Designing an antibody against TDRD12

The target is a sequence from TDRD12, a putative ATP-dependent RNA helicase of the silkworm Bombyx mori, and may represent a single domain. The site spans several strands and nearby loops.

Target sequence: LSKPKICWSQNKNTVKLKILIAGIEDYKLKIEDRAVAFSANHCDVEYGFKLELYGVVDVNKSRHSNKGQYVLVTMTKLMCRNWLALT

Starting antibody Fv: VH: QVQLVQSGAEVKKPGASVKVSCKAFGYTFTGHQMHWVRQAPGQGLEWVGWINPNEGYTKYAQKFQGRVTMTRDTSISTAYMELSRLRSDDTAVYYCARWEEDWEFGAFDVWGQGTMVTVSS VL: DIQMTQSPSSVSASVGDRVTIACRASQQIRSFLNWYQQRPGKAPQLLIYASSSLQSGVPSRFSGSGSGTDFTLTINSLQPEDFATYYCQQDDTTPYTFGGGTKLEIK

Here is the predicted structure of the unmutated complex.
């Protein structure tokens, strides 16, 4: 199970995660209160990870989409403050 | 000065192939995706596909899958789009366009001048 | 694929008028919406990215607004060079898709 490269950024209201897999067609992404899980099969490689997040997110206000060069995950923080780390 | 310069107009018969070039100036060619967008006479814009010039990775719109090939030559900063088994409804102006992105927000900030491809009997 | 619907398909206006062009996405695209201007016989040119951010060198009479599914391009005090076709384009999800265009004509 390969772990894709990721990078992230934040402001007081949101955490943004880029999952750096280009040209992916299908993937599964689950956002929970304090976790995000990803899985996909791409070019005969199985990708996946689960991250335990530093803080709590509002699942209903969180989104994701395939931007072509990466999957973008935008998670709305439940408490509007900066996290010290992603996890 | 960032600029994209495309090859000249082409007239083709149905069933033939066409290869359009797009030479980049004024920026690091491998640092940006190159997209191709076409426009039939009097019609709107239609996305054909893109190439990552660094790795050569490509993605095509489903309607062109199997008929389009996008390539590049990084030594001369040039992208190519080849469309095969041409038919009359492929008559269009074909544009290359650079994708510029700041973290998550992107757009086609520089376009080539366009290449008219006419497919007629 | 995300369908982008523009309205109106054409509009006639006079120099000095204010024009509003609408663009609607078939699903949520947040603020991943760009606007382009295409003058006759020319390539498109970027006007606005990220729904409302003005591209460098674009006159301030152009503005964009909206998020989610409904977006608007507004042109204040039309100038002769603004008579062109305008396209919206989403970049939330590949394949990137364009609206059908709005042709702005001299009245």

Numbering runs sequentially along each chain, without a standard antibody scheme. The target's strands contribute C7, W8, S9, K16, K18, R63, S65, N66 and L72, among others, and its loops contribute A22, G23, E25 and K67 through Y70. Every structure and binding effect here is computed, not measured. Each mutant is made from and compared with the incumbent, the best design so far.

Problem. Light-chain T94, in CDR-L3, forms a backbone-to-backbone hydrogen bond with target N66. What does T94D do?

Solution. The change is predicted to be strongly deleterious and is dropped. No reliable pose emerges, so contacts cannot explain the result. Possibly a charged side chain is poorly tolerated where the backbones meet.

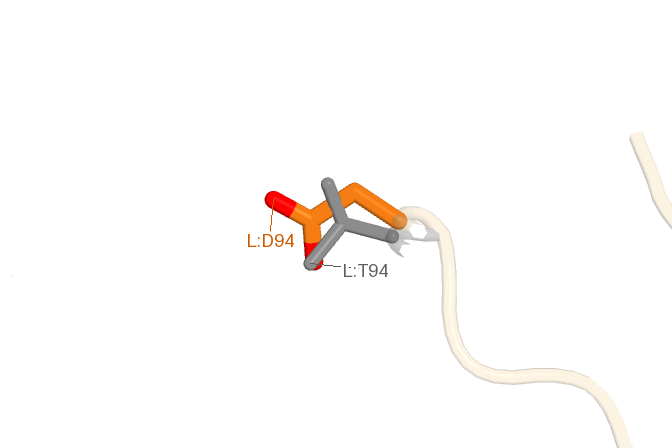
Light-chain T94D in superimposed designs, with no target residue near enough to draw; close-ups show old side chains in gray, new ones in orange and target residues in blue. Each close-up shows one of several predicted models, with close polar atoms joined by dashes; the text follows the consensus of the predictions, so the two can differ.

Problem. Light-chain D92, in CDR-L3, hydrogen-bonds to target S65 through both backbone and side chain. How does D92E fare?

Solution. It is predicted to be very harmful, and the incumbent stays. The mutant cannot be placed with confidence. Since the charge is unchanged, side-chain length probably matters here.

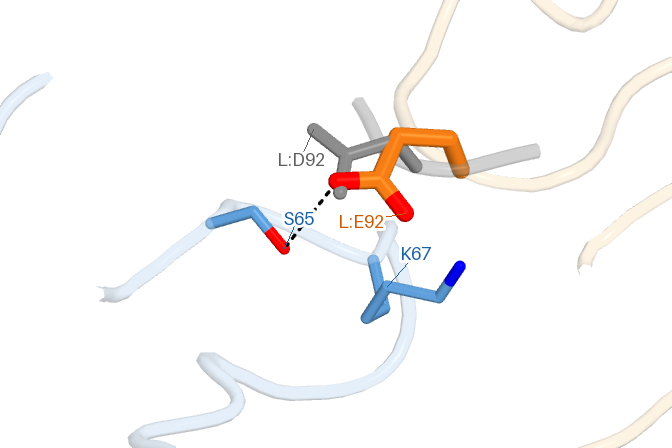
Light-chain D92E with target S65 and K67.

Problem. Light-chain Y96, also in CDR-L3, hydrogen-bonds to the backbone of target K67. What follows from Y96A?

Solution. Alanine is predicted to be highly deleterious, so tyrosine remains. The pose is uncertain, but a methyl group cannot make that hydrogen bond, a plausible cause of the loss.

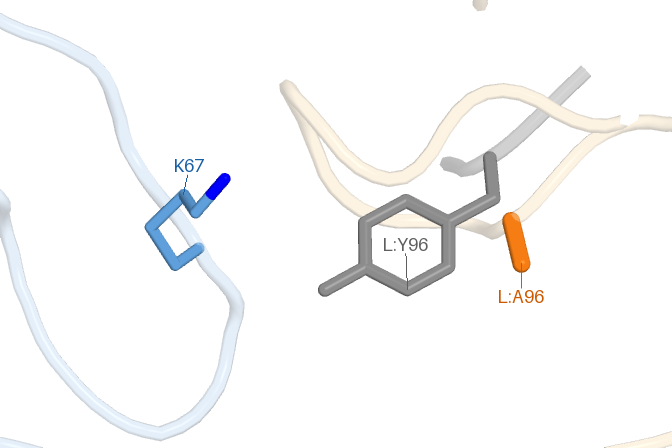
Light-chain Y96A with target K67.

Problem. Heavy-chain Q33, in CDR-H1, rests against target Q69. Heavy-chain W103, in CDR-H3, lies across target C7, W8, S9 and K18, with backbone hydrogen bonds to K18 and Y70. What happens with Q33T and W103Q together?

Solution. The pair is predicted to be severely harmful and is discarded, with no trustworthy pose. Removing a broad aromatic ring from the strands is a likely cost, though neither change is tested alone.

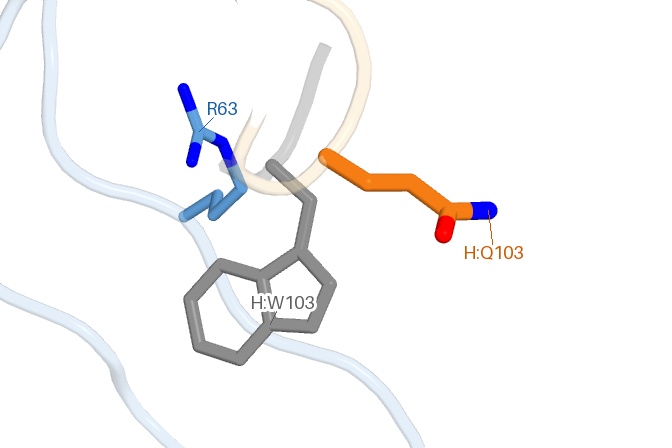
Heavy-chain W103Q in superimposed designs, with target R63.

Problem. Next to heavy-chain W103 on the strands, heavy-chain E104 touches target K16 and L72, forms a salt bridge with K16 and makes a backbone hydrogen bond to K67. Light-chain T93, in CDR-L3, grazes target S65 and N66. What about heavy-chain W103D and E104N with light-chain T93S?

Solution. Together they are predicted to be strongly deleterious, and none is kept. No dependable pose is available. Losing both the ring and the acid that paired with K16 could explain this, but the blame cannot be divided.

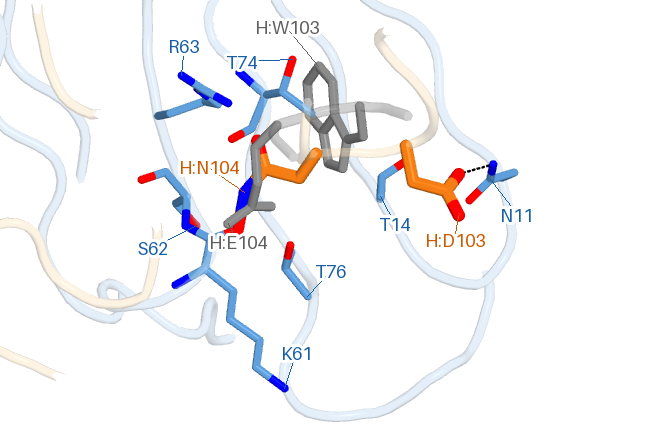
Heavy-chain W103D and E104N in superimposed designs, with target residues including N11, K61, R63 and T74.

Problem. Heavy-chain E104 pairs with target K16. In CDR-L1, light-chain Q28 only brushes target R63, and light-chain F32 sits against target L72. How does a mutant with heavy-chain E104D and light-chain Q28D and F32Y compare?

Solution. The combination is predicted to be beneficial, and this mutant becomes the incumbent. D104 preserves the glutamate's contacts, D28 gains a salt bridge and a backbone hydrogen bond to R63, and Y32 makes only glancing contact. Heavy-chain Y57 loses its packing against target G23, and heavy-chain K59 its salt bridge with target E25. The new charge pair may drive the gain, but no mutant isolates it.

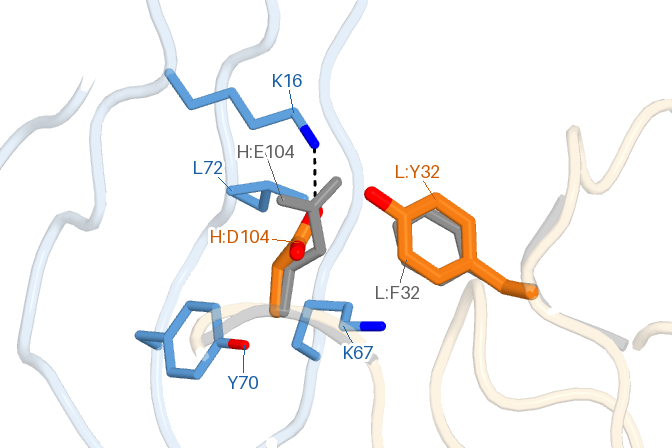
Heavy-chain E104D and light-chain F32Y with target K16, K67, Y70 and L72.

Problem. Heavy-chain K59, in CDR-H2, now scarcely reaches target I24 and E25. What does reversing its charge with K59E do?

Solution. The reversal is predicted to be neutral and is not adopted. E59 forms a salt bridge with target K61, but in a different pose, so this is not simply a contact added to the existing interface.

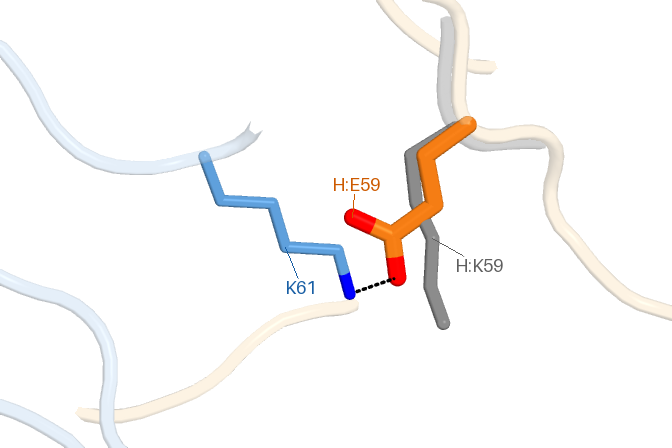
Heavy-chain K59E in superimposed designs, with target K61.

Problem. Light-chain R30, in CDR-L1, hydrogen-bonds to target S65 and T74 and lies against target R63, which is also positive. What is the effect of R30A?

Solution. Alanine is predicted to be greatly beneficial and is carried forward. A30 still touches R63. Light-chain Y32 settles against target L72, light-chain D92 gains a hydrogen bond to S65, and light-chain T94 meets target K67. Relief from repulsion and crowding probably outweighs the arginine's lost hydrogen bonds.

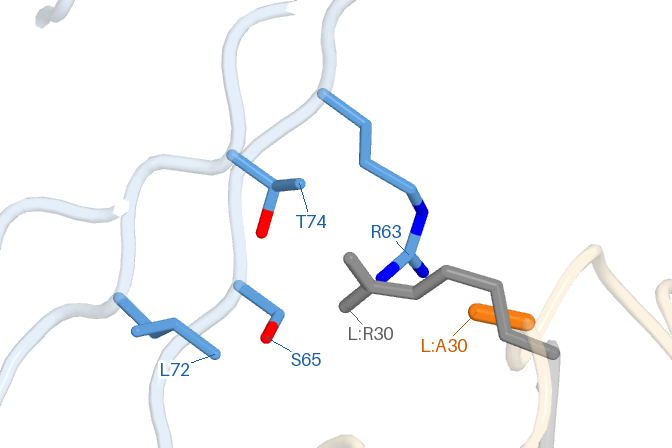
Light-chain R30A with target R63, S65, L72 and T74.

Problem. Heavy-chain Q33 still leans on target Q69. What comes of Q33L?

Solution. Leucine is predicted to be harmless, with no advantage, so the incumbent stands. L33 also contacts Q69, suggesting that glutamine's amide is dispensable.

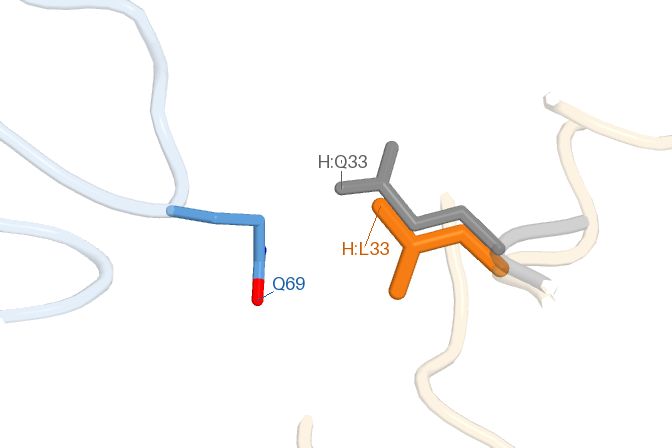
Heavy-chain Q33L with target Q69.

Problem. What if heavy-chain Q33M puts a flexible, nonpolar side chain at that same contact with target Q69?

Solution. This change is predicted to be neutral, and glutamine stays. M33 retains the Q69 contact, heavy-chain W50 reaches target G23, and heavy-chain K59 regains its salt bridge with target E25. Extra contacts evidently need not improve a design.

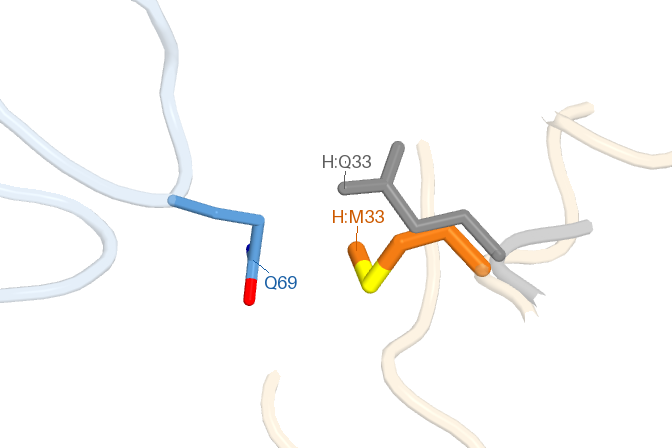
Heavy-chain Q33M with target Q69.

Problem. Light-chain A30 sits against target R63. How does A30E fare?

Solution. Glutamate is predicted to be harmful, so alanine is retained. E30 touches R63 and forms a salt bridge with it, while heavy-chain K59 pairs with target E25 and light-chain Y32 hydrogen-bonds to target K16. However, light-chain D28 loses its own bridge to R63, and light-chain D92 loses a hydrogen bond to target S65. Since alanine outranks both arginine and glutamate, the position seems to suit a small residue that leaves its neighbors undisturbed.

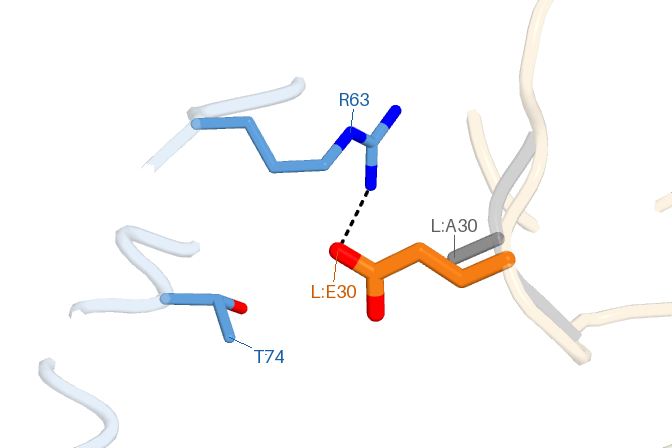
Light-chain A30E with target R63 and T74.

Problem. Heavy-chain Q33 has target Q69 as its packing partner. What does Q33W do?

Solution. Tryptophan is predicted to be slightly helpful and enters the incumbent. W33 spans target A22 and Q69. Heavy-chain K59 pairs with target E25 and light-chain Y96 presses against target K67, while packing is lost between heavy-chain W50 and Q69 and between light-chain T94 and K67. The ring's reach across two loops may explain the small net gain.

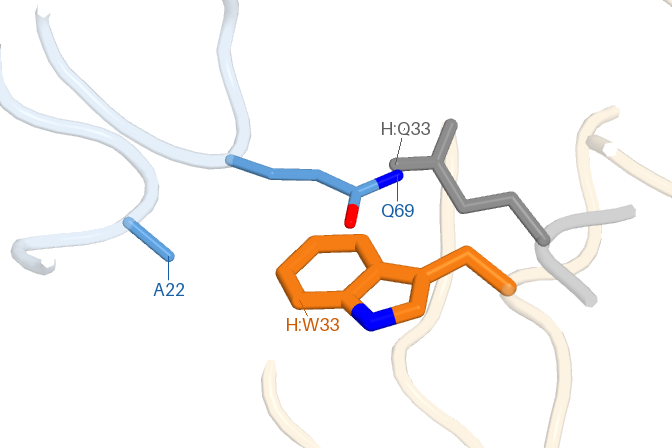
Heavy-chain Q33W with target A22 and Q69.

Problem. Heavy-chain E101, in CDR-H3, touches and hydrogen-bonds to target Y70. Light-chain T94 contacts target N66 and G68, with its backbone bond to N66, and light-chain Y96 lies against target K67 and bonds to its backbone. What happens with heavy-chain E101I plus light-chain T94S and Y96Q?

Solution. The set is predicted to be neutral and is left aside. I101 hardly meets the target, and heavy-chain Y57 loses its contacts with target A22 and G23. Yet S94 keeps the N66 bond and touches K67, while Q96 still bonds to the K67 backbone. Preserving these bonds without adding charge may be why serine and glutamine are tolerated here, although the changes could offset one another.

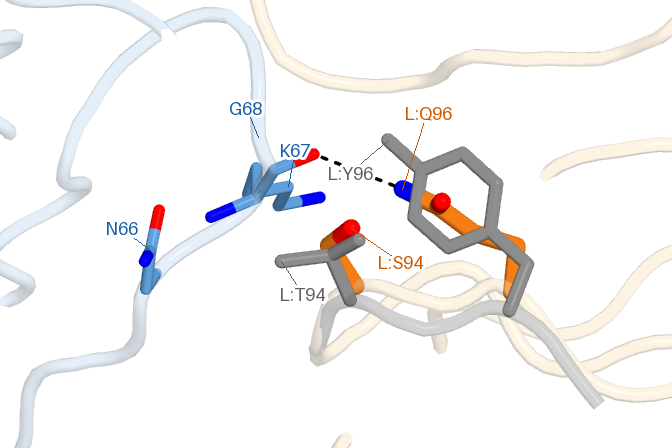
Light-chain T94S and Y96Q with target N66, K67 and G68.

Problem. Heavy-chain W33 covers target A22 and Q69. What is the effect of W33S?

Solution. Serine is predicted to be deleterious, and tryptophan stays. S33 hydrogen-bonds to Q69 but gives up the ring's packing. Heavy-chain W50 returns to Q69, heavy-chain Y57 shifts its hydrogen bond from the backbone of target A22 to that of G23, and heavy-chain K59 loses its bridge to target E25. Serine is probably too small for a space that glutamine, leucine and methionine fill adequately and tryptophan fills slightly better.

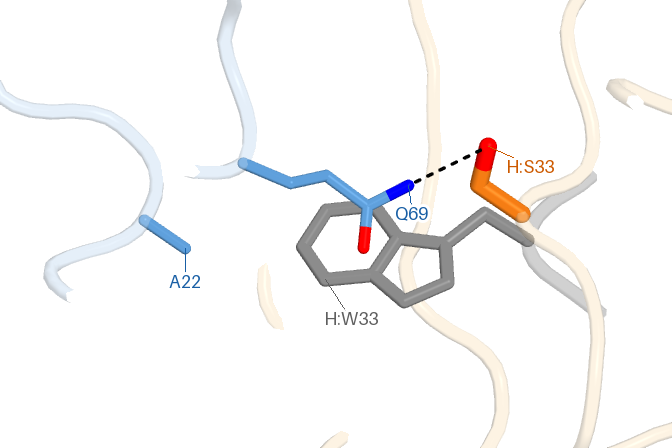
Heavy-chain W33S with target A22 and Q69.

The best design overall carries heavy-chain Q33W and E104D with light-chain Q28D, R30A and F32Y. Together these changes are predicted to be strongly beneficial relative to the start, and the interface is modelled with confidence.

Final sequence: VH: QVQLVQSGAEVKKPGASVKVSCKAFGYTFTGHWMHWVRQAPGQGLEWVGWINPNEGYTKYAQKFQGRVTMTRDTSISTAYMELSRLRSDDTAVYYCARWEEDWDFGAFDVWGQGTMVTVSS VL: DIQMTQSPSSVSASVGDRVTIACRASQDIASYLNWYQQRPGKAPQLLIYASSSLQSGVPSRFSGSGSGTDFTLTINSLQPEDFATYYCQQDDTTPYTFGGGTKLEIK

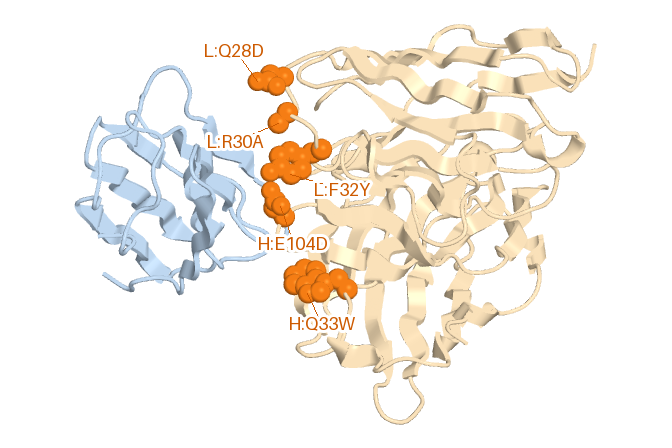
The whole final complex, with the target in pale blue, the binder in pale orange and side chains that differ from the start as orange spheres.

What, then, does this target want? The predictions favor acids facing its positive residues: heavy-chain D104 at target K16, light-chain D91 at target K67, and light-chain D28 and D92 at target R63, with D92 also bonding to target S65. Beside R63, they favor a small, uncharged residue at light-chain position 30.

The favored models also lay heavy-chain W103 across the target's strands and put a sizeable side chain at heavy-chain position 33, where tryptophan has a slight edge. Along the backbone of target N66 and K67, they suggest a small, neutral residue at light-chain position 94 and a side chain able to hydrogen-bond at light-chain position 96.

In the light chain, the predictions disfavor arginine or glutamate at 30, glutamate at 92, aspartate at 94 and alanine at 96. In the heavy chain, they disfavor serine at 33 and, on the evidence of combined changes only, polar replacements for W103.